# Tuning a minibinder against a PDC sensor domain

The target is a PDC sensor domain-containing protein from Nostocales.

Target sequence: MSKKITAKNRAEIETALEELAKNFAPNPANIDSIFCKLINYLNHQPLIFGAAFAFSPKIFKMSPFVYRGDNGMEYKDIAQSIDYTTAIWYEVPVNQKKALWSVPYFDFGRSGESLLLTTYSIPLFQDGDQSLIGVLTSDLMLAKIIEPISVCEPVLH

Starting binder: MDREIILALIEFFKSLSPEEYEEYAELADRQAEQYLERGGRSRKEAMIEFLIVIKFVLGYFGDDEDPEDLEEILAEIKELLREVRR

Structure prediction before any mutation:
Amino acid sequence: MSKKITAKNRAEIETALEELAKNFAPNPANIDSIFCKLINYLNHQPLIFGAAFAFSPKIFKMSPFVYRGDNGMEYKDIAQSIDYTTAIWYEVPVNQKKALWSVPYFDFGRSGESLLLTTYSIPLFQDGDQSLIGVLTSDLMLAKIIEPISVCEPVLH
Amino acid sequence: MDREIILALIEFFKSLSPEEYEEYAELADRQAEQYLERGGRSRKEAMIEFLIVIKFVLGYFGDDEDPEDLEEILAEIKELLREVRR
């Protein structure tokens, strides 16, 4: 692979996530289907660190997330870790009502690493009433920082 | 700040068209105001991330970046990080 961050690579990510969004149809009664679609997306996007779908809390307080961990693909519910409605990859696209790349940001506390990310987010709205369904995201890793973090050294006190 | 991280940020911003860059800069300004107004749990961390992005966005916009300009940007970022971590 050449450089990870090019206009071509960003356009490919945008197109792929827009294509996923067209028929995504997230159903809170079938979370496994959401994870499967995210896994398939990630398998076809080697440059992407992770992908998520965060429900509007009015529908369901959950955010399926699939990412490339130390031992392969891993998954979790972001809602178990943070209030994702205040995250830049959720709040900004919701407020702007359009798909966009976030400003670069650090993601802390996972696997003892800090990641510099930018996230392409697509907010999904119901037809007609403009109510938010949720936010579909794709994380592009700009850099990885491997350094000691006190949170990852509990035996030291 | 690691120079490799700064170069990755520059590479990202170089991938933007001039029109994308202007829209991105406006979004970054709004996000900075939101972080400052909110005063959340990781306010220092959010402010560090925002200040780094803003300095690179403001410094990248020239056609012919002078190497001395990059060193000045790096020095300013280091000073801002020191102030925030205090």
């Amino acid at each position: 692979m050449s450089k990870k961050i090019t206009a071509k690579n960003r356009a490919e990510i945008e197109t792929a996530l827009e294509e996923l969004a067209k028929n995504f149809a997230p159903n809170p009664a079938n979370i496994d289907s959401i994870f499967c679609k995210l896994i398939n997306y990630l398998n076809h996007q080697p440059l992407i660190f992770g992908a998520a779908f965060a429900f509007s809390p009015k529908i369901f307080k959950m955010s399926p997330f699939v990412y490339r961990g130390d031992n392969g693909m891993e998954y979790k519910d972001i809602a178990q870790s943070i209030d994702y409605t205040t995250a830049i990859w959720y709040e900004v696209p919701v407020n702007q009502k359009k798909a966009l790349w976030s400003v670069p940001y650090f993601d802390f506390g996972r696997s003892g690493e800090s990641l510099l990310l930018t996230t392409y987010s697509i907010p999904l709205f119901q037809d007609g009433d403009q109510s938010l369904i949720g936010v579909l995201t794709s994380d592009l890793m700009l850099a990885k920082i491997i350094e000691p973090i006190s949170v990852c050294e509990p035996v030291l006190h | 700040m690691d120079r490799e991280i700064i170069l990755a940020l520059i590479e990202f911003f170089k991938s933007l068209s001039p029109e994308e860059y202007e829209e991105y800069a406006e979004l970054a300004d709004r996000q900075a105001e939101q972080y400052l107004e909110r005063g959340g749990r990781s306010r220092k961390e959010a402010m560090i991330e925002f200040l780094i992005v803003i300095k690179f966005v403001l410094g990248y916009f020239g056609d012919d970046e002078d190497p001395e300009d990059l060193e000045e940007i790096l020095a300013e970022i280091k000073e801002l990080l020191r102030e925030v971590r205090r």

None of these binders was made or tested, and all structures and binding effects are computed predictions.

## Binder helices 1 and 2

The first variant puts glutamate in place of the binder's Tyr35, in helix 2. The starting design cannot be placed reliably on the target, so the tyrosine's contacts are unknown. The predicted result is no gain and no loss, and the start remains the current lead. The variant's placement is uncertain too.

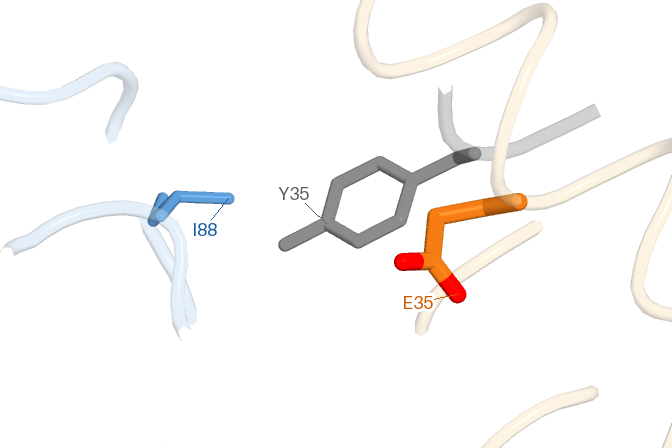
Glutamate in place of Tyr35 near target Ile88, with the old side chain gray, the new one orange and the target blue. Only one of the repeated predictions is pictured each time, with dashes for its possible hydrogen bonds; the description keeps to bonds found in a majority of the models.

Next comes serine in place of Phe12, in helix 1, whose partners are likewise unknown. This binder ends up with weaker predicted binding. It still has no dependable placement, but losing a large hydrophobic side chain is a plausible cause.

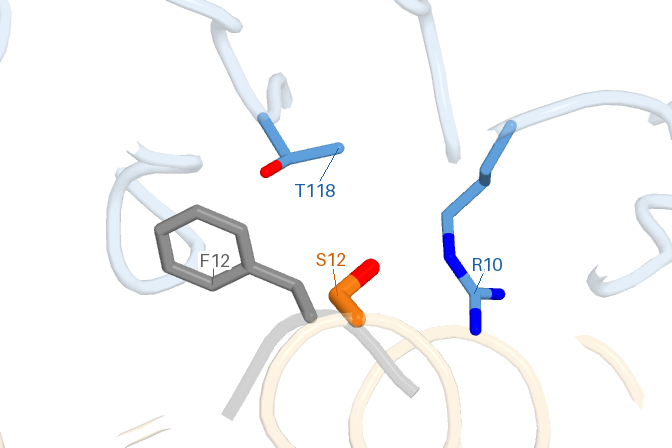
Serine in place of Phe12 near target Arg10 and Thr118, with the old binder overlaid on the new pose.

Glutamine goes in place of Tyr24, another helix 2 residue with no assignable contacts. With it, the binder is predicted to grip the target far better, and this variant becomes the current lead. Gln24 hydrogen-bonds to the backbone of target Trp101 and Ser102 and rests against Val103. Its amide can both donate and accept hydrogen bonds, which probably suits this exposed loop backbone better than a bulky ring does.

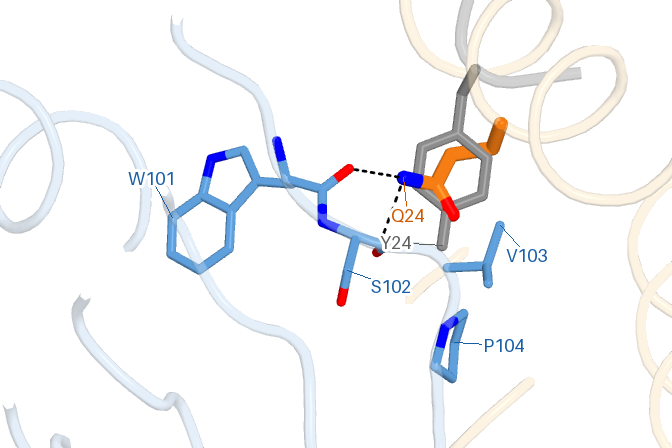
Glutamine in place of Tyr24, with target Trp101, Ser102, Val103 and Pro104.

In helix 1, Ser15 hydrogen-bonds to target Arg10 through both its side chain and its backbone. Glutamate in its place is predicted to weaken binding greatly. Glu15 forms a salt bridge with Arg10, but the binder docks differently. The longer side chain may be unable to keep serine's close fit, despite its complementary charge.

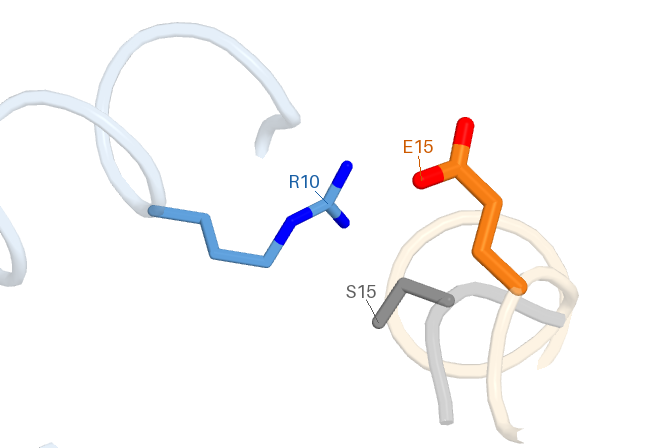
Glutamate in place of Ser15 beside target Arg10, with the old binder overlaid on the new pose.

The binder's Ile5, also in helix 1, lies against target Phe106 and Ile145. With valine in its place, the modelled complex shows about the same binding, so isoleucine stays. Val5 reaches the same partners, suggesting that either branched hydrophobic side chain serves.

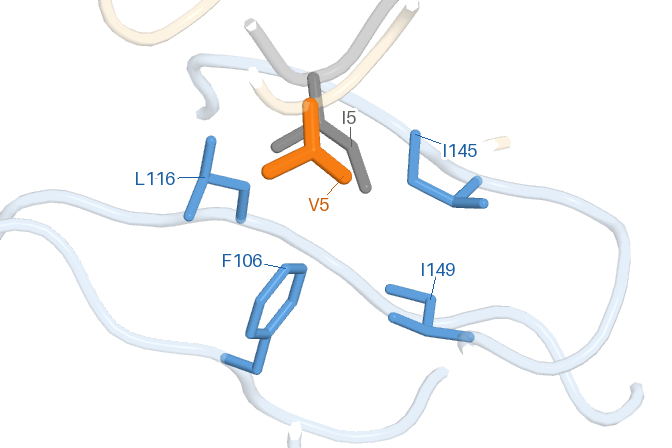
Valine in place of binder Ile5, among target Phe106, Leu116, Ile145 and Ile149.

## The binder's loops

Serine goes in place of Gly40, a loop residue with no lasting target contact. The binder bearing it outperforms the current lead in predicted binding and replaces it. Ser40 also stays clear of the target, but the binder's Glu11 and Phe12 now meet target Ile5. Serine may restrain the loop and so adjust how the helices sit, though the contacts do not establish this.

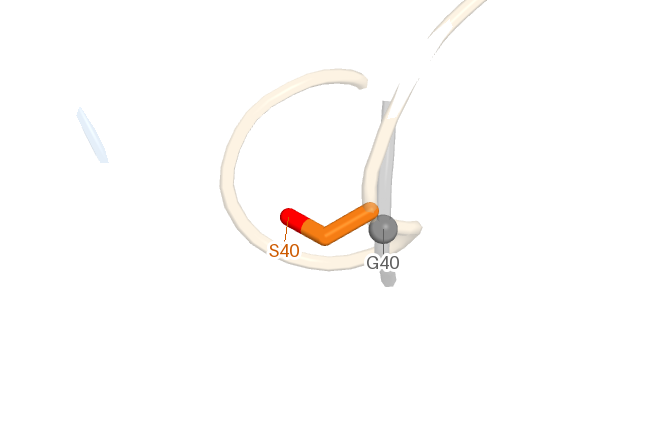
Serine in place of Gly40, with no target residue close enough to show.

Asp2, near the binder's N-terminus, only grazes target Ile145. A variant with glutamate in its place is predicted to bind about equally and is set aside. Glu2 keeps the charge and finds no steady partner, so this position probably contributes little.

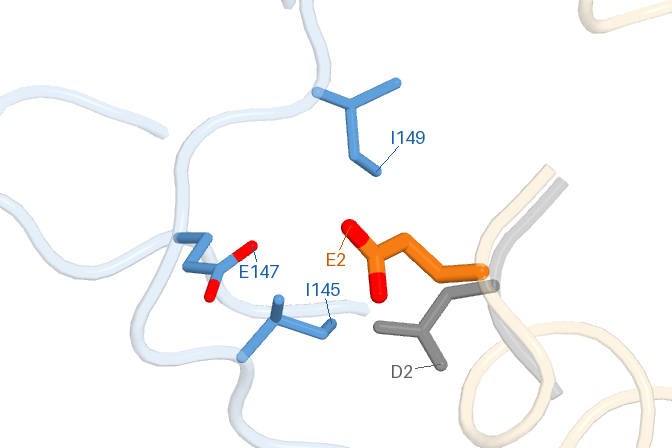
Glutamate in place of Asp2, near target Ile145, Glu147 and Ile149.

## Around target Pro104

This variant combines leucine in place of Phe13 in helix 1 with three helix 3 mutations: isoleucine for Ala46, methionine for Phe50 and glutamine for Ile54. Phe13, Phe50 and Ile54 all press against target Pro104. Phe50 also meets target Phe106 and Leu116, while Ala46 touches Val151 and Cys152.

The binder ends up binding far worse in the prediction, and its pose shifts. Leu13 and Gln54 lose contact, Met50 keeps only Pro104, and Ile46 moves to target Phe106 and Phe108. The binder's Glu11 also leaves target Ile5. Thinning the hydrophobic cover over Pro104 is a likely cause, but no single mutation can be blamed.

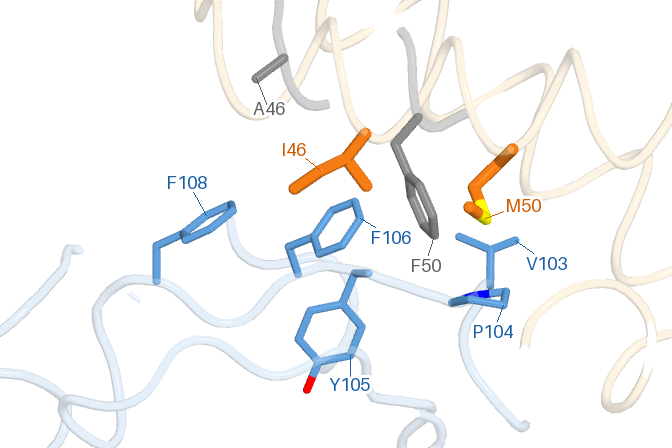
Methionine in place of Phe50 and isoleucine in place of Ala46, near target Pro104, Phe106 and Phe108, with the old binder overlaid on the new pose.

Next, leucine goes in place of Phe12, along with aspartate for Glu23, valine for Ser42 and methionine for Glu49. Phe12 nestles among target Ile5, Pro104, Thr118 and Leu142. Glu23 brushes target Lys98, and the other two have no regular partners.

With these mutations, the binder is predicted to grip less well. Leu12 keeps Ile5 and Leu142 but loses Pro104 and Thr118, and the other new residues make no stable contact. They could still contribute to the loss, but this and the earlier serine variant both suggest that position 12 needs a large ring.

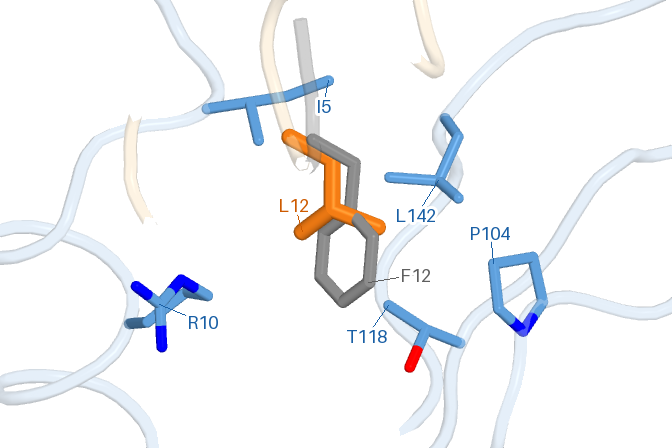
Leucine in place of Phe12, among target Ile5, Arg10, Pro104, Thr118 and Leu142.

## The target's N-terminal region

In the current lead, Ser15 touches target Thr6 as well as hydrogen-bonding to Arg10. Lysine in its place is predicted to weaken binding sharply. The hydrogen bonds disappear, Lys15 brings a positive charge up against Arg10, and the docking changes. Repulsion may contribute, but glutamate also fared badly, so length is probably a shared problem.

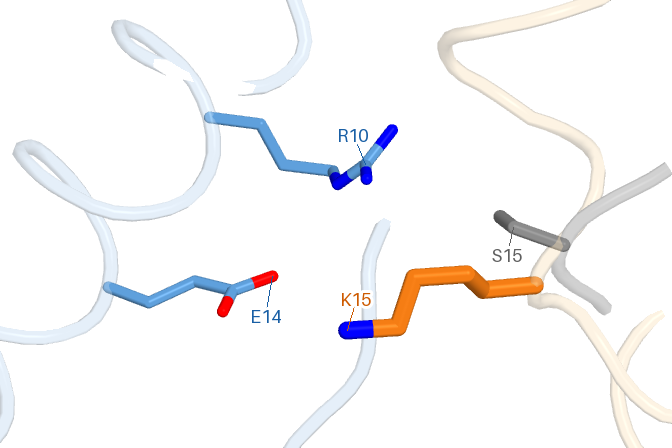
Lysine in place of Ser15 near target Arg10 and Glu14, with the old binder overlaid on the new pose.

Another variant puts tryptophan in place of Ser15, beside the same Thr6 and Arg10. Following this mutation, the modelled complex shows impaired binding. Trp15 lies against target Ile5 and Thr6 and hydrogen-bonds to the Ile5 backbone, but only its own backbone still bonds to Arg10. The binder's Leu9 loses target Leu116, and Glu11 and Phe12 lose target Ile5. All three replacements point to a site that prefers a small polar residue.

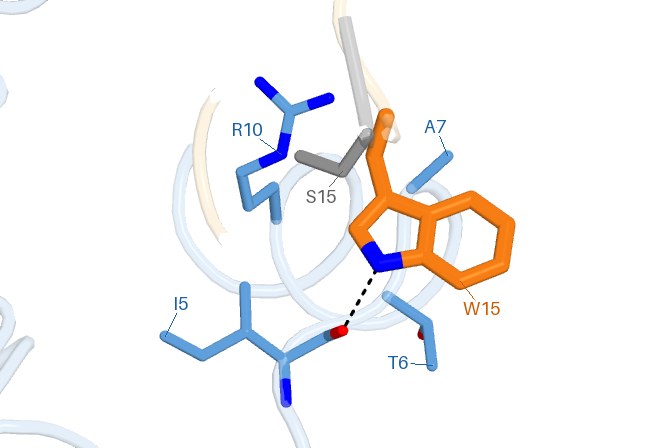
Tryptophan in place of Ser15, with target Ile5, Thr6, Ala7 and Arg10.

Tyrosine goes in place of Glu11, which leans on target Ile5. The binder bearing it is predicted to perform like the current lead and is not kept. Tyr11 meets target Lys4 instead, the binder's Glu4 hydrogen-bonds to target Ser2, and Phe12 trades target Ile5 for Arg10. These gains and losses seem to cancel.

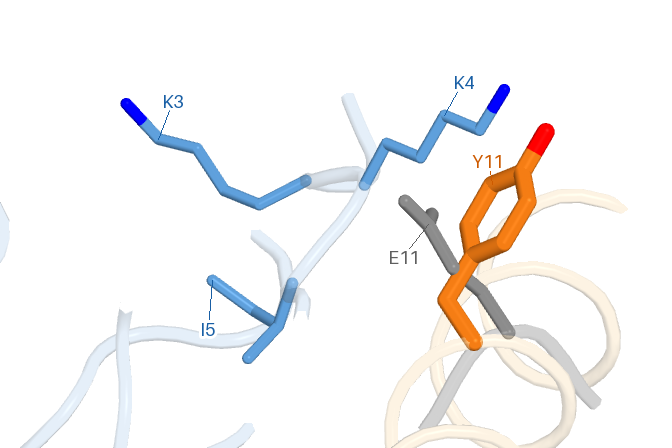
Tyrosine in place of Glu11, near target Lys3, Lys4 and Ile5.

## Where helices 2 and 3 meet the target

This variant has isoleucine in place of both Arg30 and Gln34, glutamate in place of Tyr35, and glutamine in place of Arg43. The old residues only skim the target: Arg30 at Gln96, Gln34 at Glu91 and Asn95, Tyr35 at Ile88, and Arg43 at Cys152.

The variant is a keeper, predicted to bind better, and becomes the current lead with all four mutations. Ile30 grazes Gln96, Ile34 grazes Glu91 and Val92, and Glu35 and Gln43 have no steady partners. In helix 1, Phe12 gains target Arg10, while Ala8, Leu9 and Glu11 lose contacts. These changes do not explain the gain or single out a mutation, and Glu35 alone was neutral in the starting design.

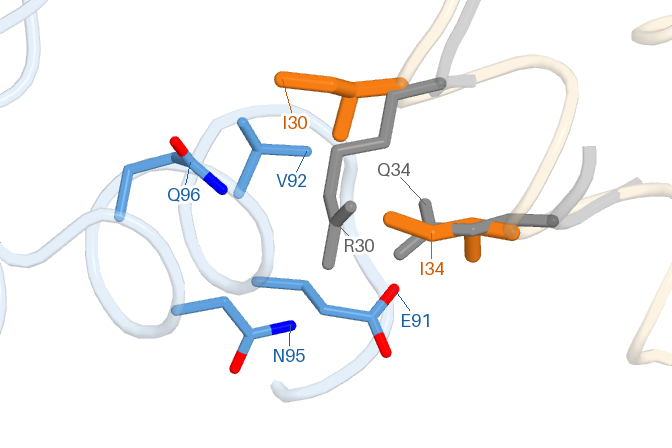
Isoleucine in place of Gln34 and Arg30, near target Glu91, Val92, Asn95 and Gln96.

Leucine goes in place of Phe50, which sits against target Phe106 and Leu116. The binder ends up with about the same predicted binding, so phenylalanine stays. Leu50 keeps both partners and adds target Tyr105, with some reshuffling of nearby contacts. Hydrophobic bulk appears to matter more here than aromaticity.

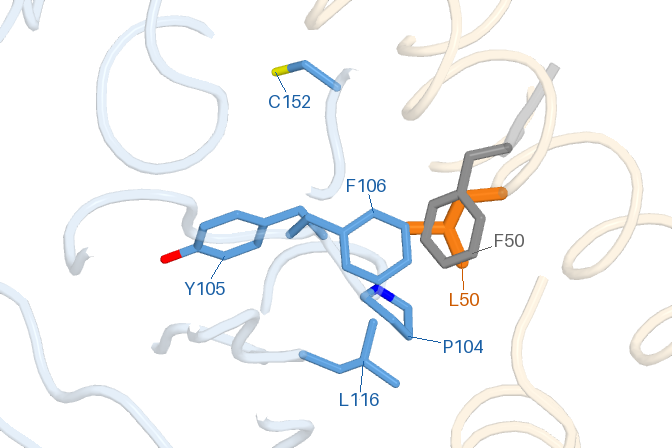
Leucine in place of Phe50, among target Pro104, Tyr105, Phe106, Leu116 and Cys152.

Arginine in place of Gln24 comes with isoleucine for both Leu27 and Leu81, and methionine for Arg85. Gln24 bonds to the backbone of target Trp101 and Ser102, and Leu27 rests on target Leu100. In helix 4, Leu81 brushes target Val151 and Arg85 hydrogen-bonds to the backbone of Ser150.

With these mutations, the predicted grip is far worse and the pose shifts. Arg24 keeps the Ser102 bond and adds one to target Thr118, but loses the Trp101 bond and approaches the like-charged Arg10. Ile27 adds target Val92 and Val103, while Ile81 and Met85 lose contact. Repulsion and the lost backbone bonds are plausible causes, though these mutations cannot be separated.

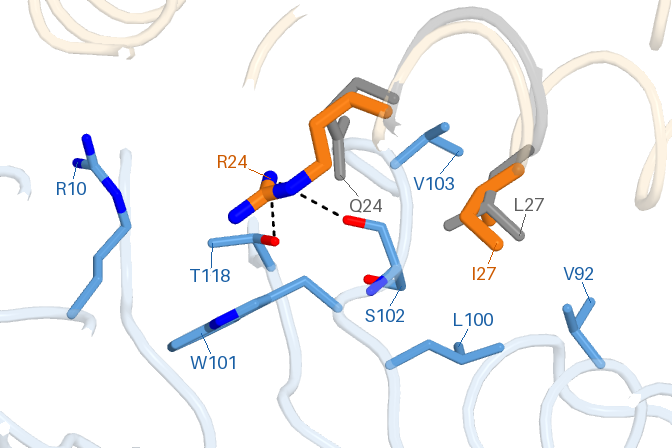
Arginine in place of Gln24 and isoleucine in place of Leu27, near target Arg10, Leu100, Trp101, Ser102 and Val103.

Tyrosine goes in place of Ser42, with lysine for Gln43, tryptophan for Leu51 and isoleucine for Leu81. Ser42, Leu51 and Leu81 lightly touch target Glu153, Val103 and Val151 respectively, and Gln43 has no consistent partner.

This combination is predicted to weaken binding. Tyr42 meets target Phe106 and Val151 and hydrogen-bonds to the Phe106 backbone. Lys43 pairs backbone to backbone with Val151, and Trp51 settles against Val103. Ile81 loses contact, and the binder's Phe12 leaves target Arg10. With so much added contact, the interface offers no clear explanation for the loss.

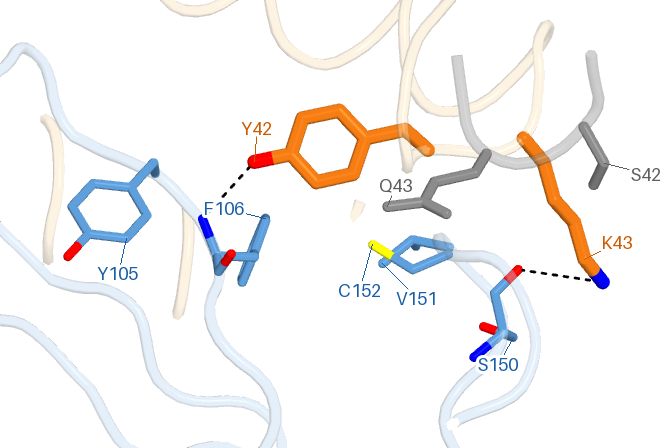
Tyrosine in place of Ser42 and lysine in place of Gln43, near target Phe106 and Val151, with the old binder overlaid on the new pose.

## What this target wants

The best design carries Gln24, Ile30, Ile34, Glu35, Ser40 and Gln43. It is predicted to bind far better than the start, with a confidently modelled interface.

Final binder: MDREIILALIEFFKSLSPEEYEEQAELADIQAEIELERGSRSQKEAMIEFLIVIKFVLGYFGDDEDPEDLEEILAEIKELLREVRR

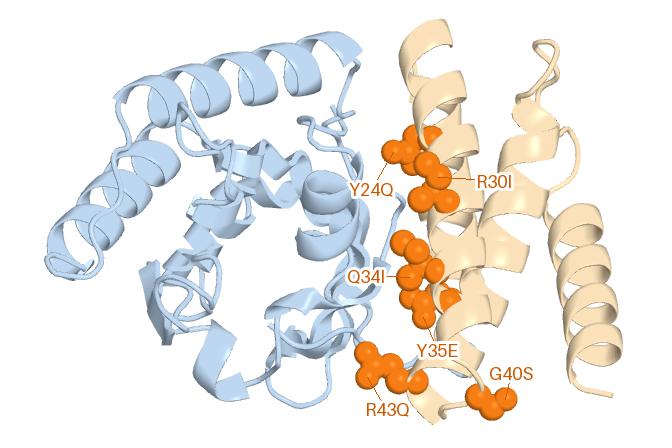
The final complex, with the target pale blue, the binder pale orange and the side chains that differ from the start as orange spheres.

The predictions favor hydrophobic cover over target Pro104, supplied by the binder's Leu9, Phe12, Phe13 and Ile54, with a large ring preferred at position 12. Binder Ile5 and Phe50 extend this cover to target Phe106, and they tolerate valine and leucine respectively. Binder Leu27 covers target Leu100.

Around this patch, the predictions favor well-fitted polar groups, above all binder Gln24 against the backbone of target Trp101 and Ser102, and a small Ser15 beside target Arg10. The final model also has salt bridges from binder Glu20 to target Arg10 and from binder Arg38 to target Glu91, plus a hydrogen bond from binder Arg85 to the target's Ser150 backbone, though none was probed alone. Away from the target, serine is preferred to glycine at binder position 40.

The predictions argue against long or bulky side chains at position 15, positive charge close to target Arg10, and smaller or polar replacements around Pro104. They also show that a new salt bridge or extra packing need not improve a design.